The target is a DUF7344 domain-containing protein from unclassified Halobacteriales.

Target sequence: MSSSGESADHSTVPEEVVADLLDSRRRCHLLAQLAASDGEALVEDLVAAVGAAEQNCGPSELDESTLGEVREEVFERHVPKLTATGVVEYDSMLDRLQLETPEVASRAAEELTDSGGNEVSQKQ

Starting nanobody, numbered sequentially along the chain: QVQLQESGGGLVQTGGSLRLSCKASGRPFIFFLMAWSRQAPGKQREFVASILLVDGETYYSGSVKGRFTVSRDNAKETVYLQMNDLKPEDSAVYYCAAFFVLASGFDDPDSFYWGRGTQVTVSS

Modelled complex:
Amino acid sequence: MSSSGESADHSTVPEEVVADLLDSRRRCHLLAQLAASDGEALVEDLVAAVGAAEQNCGPSELDESTLGEVREEVFERHVPKLTATGVVEYDSMLDRLQLETPEVASRAAEELTDSGGNEVSQKQ
Amino acid sequence: QVQLQESGGGLVQTGGSLRLSCKASGRPFIFFLMAWSRQAPGKQREFVASILLVDGETYYSGSVKGRFTVSRDNAKETVYLQMNDLKPEDSAVYYCAAFFVLASGFDDPDSFYWGRGTQVTVSS
């Protein structure tokens, strides 16, 4: 037990930025799947895991069209935003993401359980 | 709406330096997270560096940490990428990107903008 002083506020992502990051259901799935892999995963594995979570099937059961759509969005919108805010780090040599802020991923998982039953109620 | 103007690319020898510029206009500058990404032929676009304009926080990919520096000039509405100790592996098209964060509270496709890119070529 040695995480003293970990309630740091200057190096943490601002709350309003976190709220913006969690305002995408697919991005929440990505963060939750990354956390479930001990904070480290290959991007292609995450793409498959996110697609599987959204389709309620196994990752190997996704058709190529679904994988392609998830992959495109992940690389064009989500990885750029997550890396640019310091929430994850991307290793282009290994094509791997590493979670840098586990608290953000925990909140992403909460968002999925809070709104997973009814999509309509999330509209304000 | 938002317009991004990149400049500063070119040919440079291994070990050399280059400075890229990205001028952004349209929405209030301070509400952007500005990022540099790069894409080499046949590879995925990867995050390089970013700066959150409201507080000046910066983030770097592991591959460029210690060699590249992102900075801003608010009066010119411009973000810079200073690239030092360049290696052949840094050769790519470099893209400026802008995300409008902090004021939206939702993930809007129209709040994410890419520049047209500028080529950086590092020769051995």

All structures here are computed, and each change in binding reflects how a structure predictor rates the mutant's interface, not a measurement.

The first mutant combines F99Y and G105M in the binder's CDR3, and its predicted affinity is lower than the starting design's. Phe99 lies against the target's Pro80, Lys81 and Ala84, while Gly105 has no stable partner. An added hydroxyl or a less flexible loop could be responsible, but the mutant cannot be placed reliably. The starting design remains the running best.

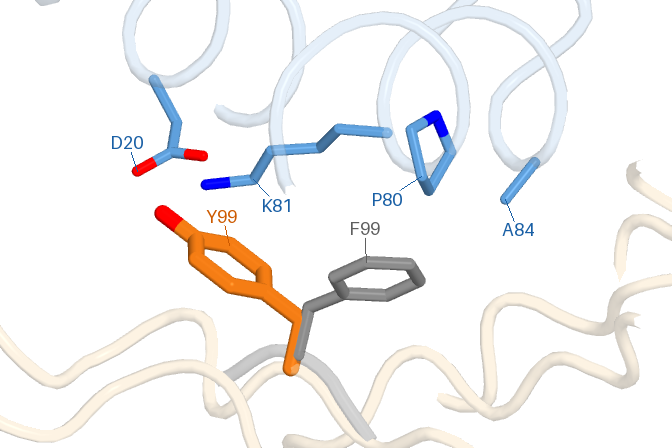
F99Y, overlaid on the earlier pose, with the old side chain gray, the new one orange and the target's Asp20, Pro80, Lys81 and Ala84 blue. Each close-up shows one of several predicted models, with close polar atoms joined by dashes; the text counts only contacts that most of the models share.

With L52I in CDR2 and F112I in CDR3, predicted affinity is higher. Ile52 keeps leucine's contact with the target's Pro14 but loses Val17. Ile112 settles against the target's Arg77 and Pro80, which phenylalanine only grazed, so the smaller side chain may fit better. The binder's Pro109 also gains a backbone hydrogen bond to Lys81, and its Asp110 forms a salt bridge with Arg27, though close to the like-charged Asp20. Both mutations enter the running best.

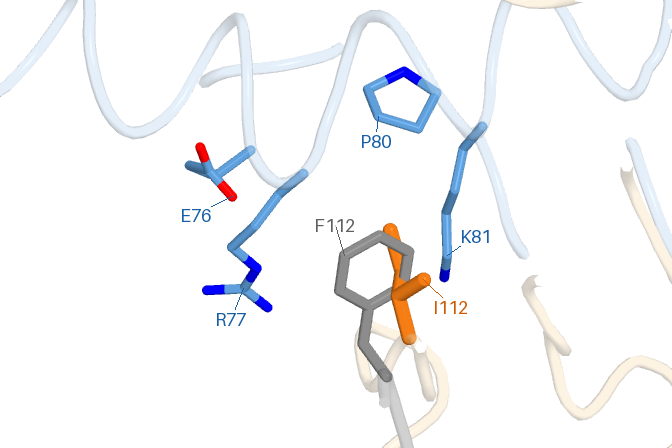
F112I beside the target's Glu76, Arg77, Pro80 and Lys81.

S50N in CDR2 gives a much lower predicted affinity. Ser50 rests on the target's Ala84 and hydrogen-bonds to its backbone. Asparagine is probably too large for so close an approach, although no dependable pose emerges to confirm this.

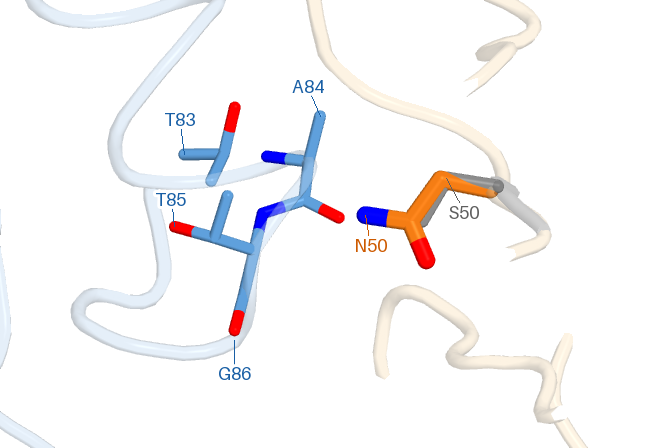
S50N, overlaid on the earlier pose, near target residues Thr83 to Gly86.

Pairing Y59H in CDR2 with D108Y in CDR3 lowers predicted affinity. Tyr59 covers the target's Thr85 and Gly86, whereas the smaller histidine reaches only Gly86. Tyr108 finds no lasting partner and removes a negative charge near the target's Arg77. The binder's Phe32 gains contacts, but backbone hydrogen bonds from its Gly62 to Glu89 and its Pro109 to Lys81 disappear.

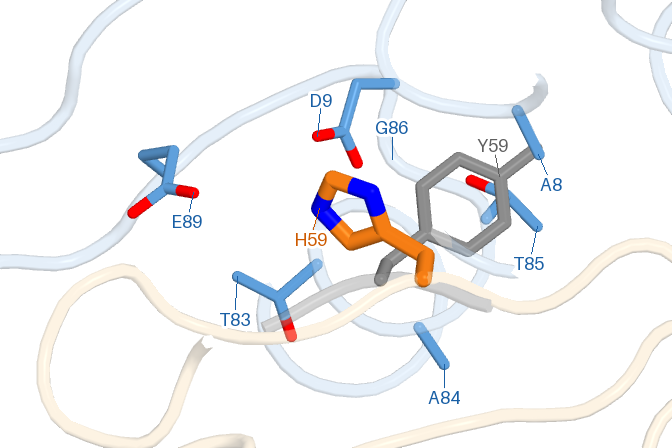
Y59H with the target's Thr85, Gly86 and neighbouring residues.

For P109M with I112G, both in CDR3, predicted affinity is far lower. Pro109 makes the backbone bond to the target's Lys81, and Ile112 leans on Arg77 and Pro80. The mutant's placement is uncertain, but losing both a rigid ring and a packing side chain plausibly loosens the loop.

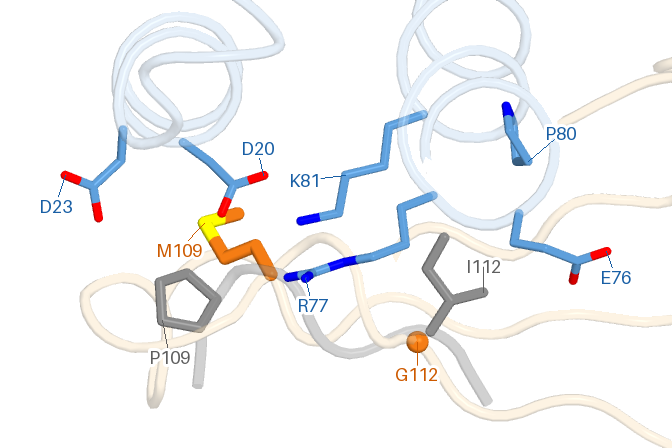
P109M and I112G, overlaid on the earlier pose, near the target's Arg77, Pro80 and Lys81.

The CDR3 mutations F99P and L102D make predicted affinity much higher. Pro99 gives up phenylalanine's contacts with the target's Pro80 and Ala84, but stays against Lys81 and adds a backbone hydrogen bond to it. Asp102 leaves the target's Glu16, which leucine touched. Meanwhile, the binder's Phe32 meets Glu16, and its Phe100 gains Val17 and Asp20, suggesting a better-seated loop. This mutant becomes the running best.

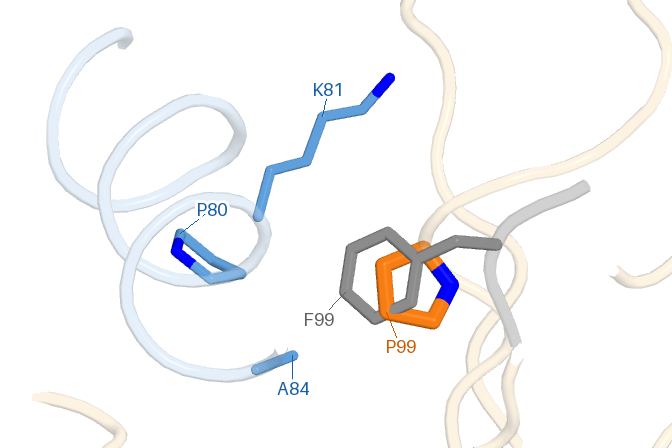
F99P beside the target's Pro80, Lys81 and Ala84.

When Y59L in CDR2 accompanies F100S in CDR3, predicted affinity is sharply lower. Tyr59 touches the target's Thr85, and Phe100 spans Val17, Asp20, Leu21, Lys81 and Thr85. Serine is unlikely to fill that partly hydrophobic site, but two rings are lost together and the resulting pose is unreliable.

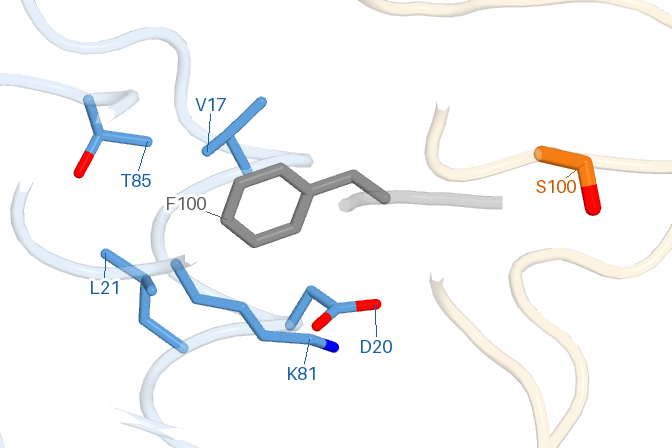
F100S, overlaid on the earlier pose, among the target's Val17, Asp20, Leu21, Lys81 and Thr85.

F32L alone, in CDR1, yields a higher predicted affinity. Phenylalanine contacts the target's Glu16, and leucine reaches Val17 as well. A branched aliphatic side chain seems to fit this helix surface better than a flat ring, and Leu32 joins the running best.

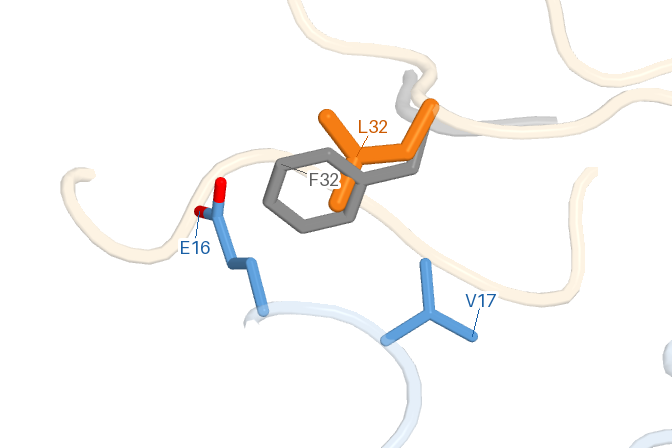
F32L against the target's Glu16 and Val17.

Predicted affinity is much lower with F100L and V101P in CDR3. Leu100 makes a backbone hydrogen bond to the target's Lys81 but loses all of phenylalanine's packing. Pro101 only brushes the target's Asp20, where valine had no regular partner, and may distort the loop.

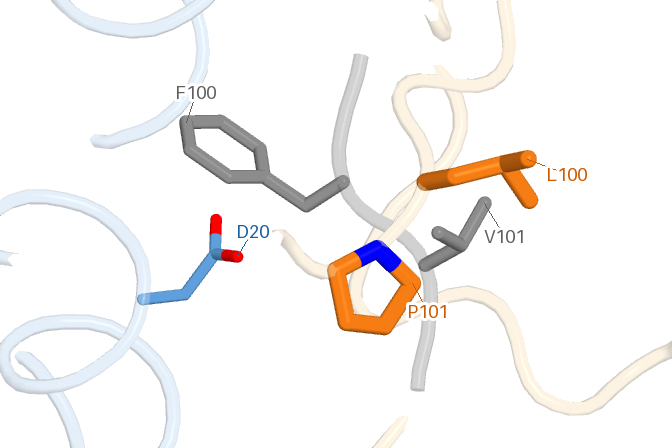
F100L and V101P near the target's Asp20, with the old binder overlaid on the new pose.

Combining F100L with S111D, also in CDR3, likewise leaves predicted affinity far lower. Here Leu100 touches the same target residues as phenylalanine. Asp111 forms a salt bridge with the target's Arg77 and a backbone hydrogen bond to Lys81, both of which serine merely skimmed. These local contacts do not explain the decline, though the binder's framework residues Gln44 and Glu46 lose contact with the target's Tyr90.

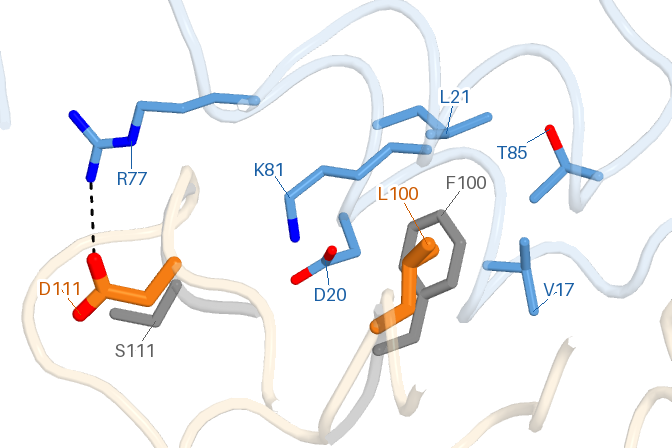
F100L and S111D with the target's Val17, Asp20, Leu21, Arg77, Lys81 and Thr85.

The CDR1 mutation L33H lowers predicted affinity considerably. Leu33 sits against the target's Ala84, while histidine makes only glancing contact with Ala84 and Thr85. A polar ring is probably a poor partner for alanine's methyl group.

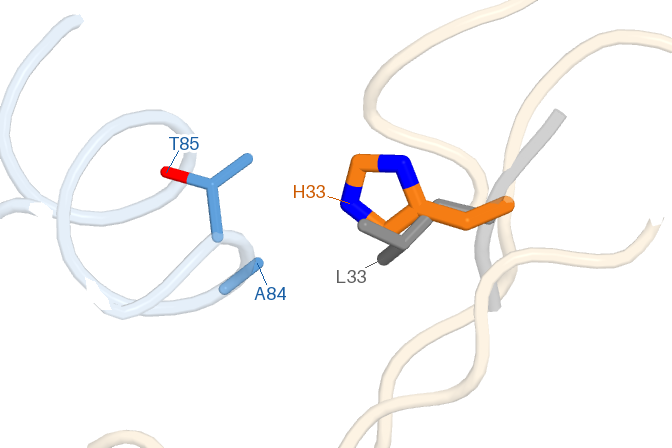
L33H beside the target's Ala84 and Thr85.

A103S in CDR3 leaves predicted affinity about the same, and the running best stands. The backbone hydrogen bond from Ala103 to the target's Glu16 disappears, as does contact between the binder's Tyr59 and the target's Val13. Neither appears essential.

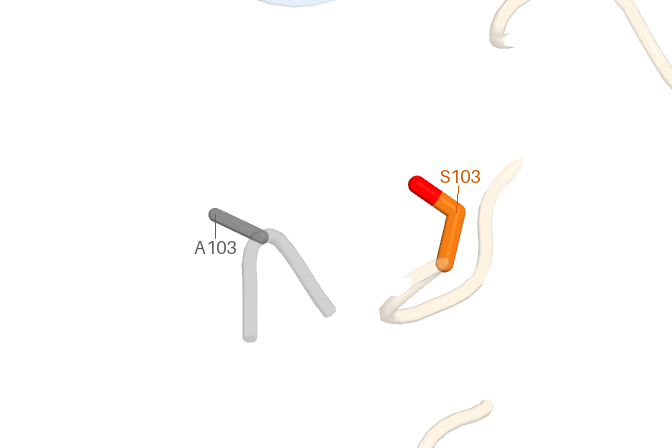
A103S, with the old binder overlaid on the new pose and no target residue close enough to draw.

With E57V in CDR2 and S111D in CDR3, predicted affinity is essentially unchanged, and neither is kept. Val57 grazes the target's Thr12, where glutamate had no stable contact. Asp111, like serine, only skims Arg77 and Lys81. Its apparent tolerance here points to F100L as the likelier cause of their earlier joint loss.

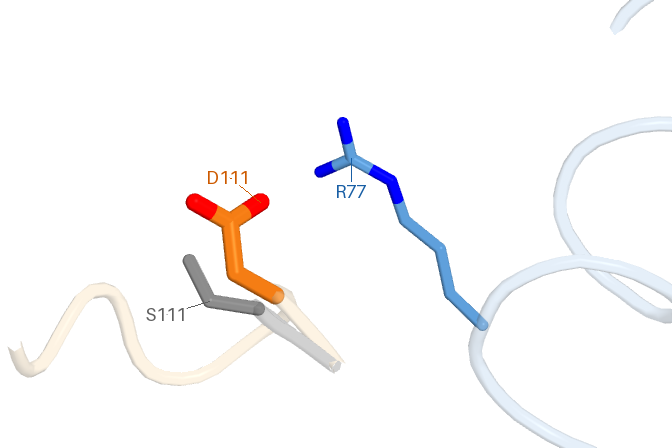
S111D near the target's Arg77.

V54S in CDR2 together with the CDR3 reversion P99F gives a far lower predicted affinity. Ser54 brushes the target's Pro14, while valine had no lasting partner. Phe99 regains Pro80 and Ala84 but lacks the backbone bond to Lys81, and the binder's Phe100 loses Val17, Asp20 and Leu21. The ring at position 99 may keep its neighbour from seating.

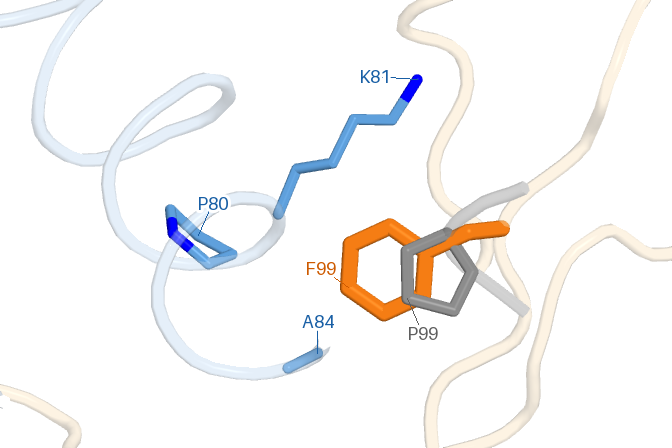
P99F beside the target's Pro80, Lys81 and Ala84.

For V54S with A103S, predicted affinity hardly moves, and neither is adopted. Neither serine holds a target contact, and the backbone bond to the target's Glu16 again goes. Since V54S is tolerated here, the preceding loss probably comes from removing Pro99.

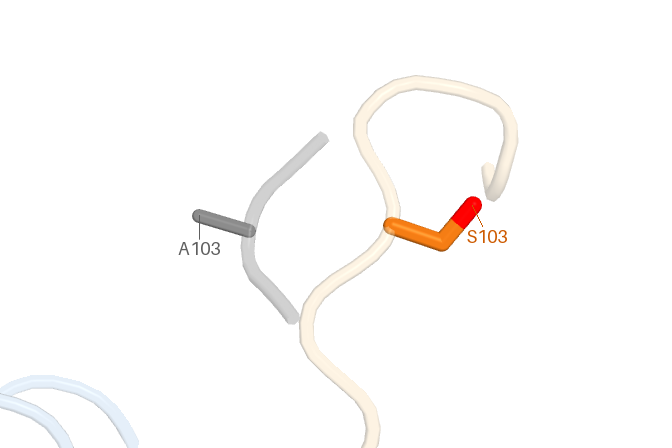
A103S in this double mutant, with the old binder overlaid on the new pose and no target residue near enough to show.

F100I and D102E in CDR3 result in lower predicted affinity. Ile100 retains the target's Asp20, Leu21 and Thr85 but misses Val17 and Lys81, suggesting that it covers the site less fully than phenylalanine. Glu102 has no stable partner, whereas aspartate just reached the target's Glu16.

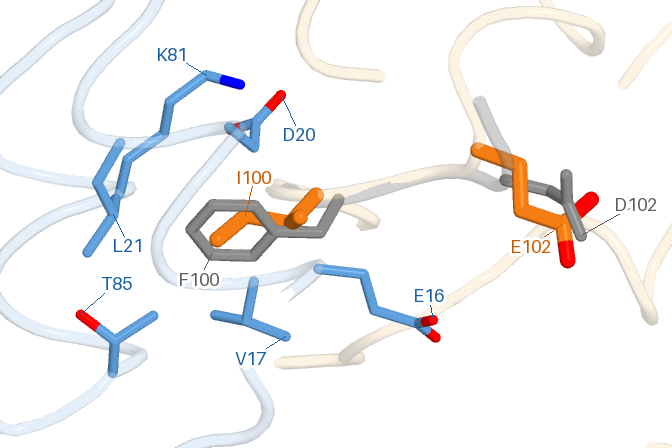
F100I and D102E with the target's Glu16, Val17, Asp20, Leu21, Lys81 and Thr85.

The best design overall carries F32L, L52I, F99P, L102D and F112I, and its predicted affinity is much higher than the starting design's, with a confidently modelled interface.

Final sequence: QVQLQESGGGLVQTGGSLRLSCKASGRPFIFLLMAWSRQAPGKQREFVASIILVDGETYYSGSVKGRFTVSRDNAKETVYLQMNDLKPEDSAVYYCAAPFVDASGFDDPDSIYWGRGTQVTVSS

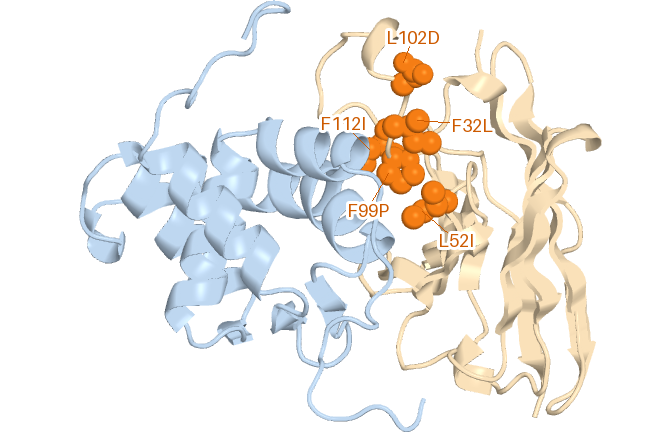
The final complex, with the target pale blue, the binder pale orange and side chains that differ from the start as orange spheres.

Against this target, the predictions favor close packing on the helical surfaces around Val17 and from Arg77 to Thr85. In the binder, that means phenylalanine at 100 to span both surfaces, proline at 99 with its backbone bonded to the target's Lys81, leucine at 32 and 33, and a small serine at 50 against the target's Ala84. Ile52, Tyr59, Pro109 and Ile112 also appear suitable, though each is tested only alongside another mutation.

Around this core, the binder's Asp108 and Asp110 pair with the target's Arg77 and Arg27, and framework residues Gln44, Glu46, Phe47, Gly62 and Trp114 extend the modelled interface. Binder positions 54, 57, 103 and 111 seem tolerant of the substitutions tried. The predictions argue against a bulkier residue at 50, a polar ring at 33, an aromatic ring at 99, and anything smaller than phenylalanine at 100.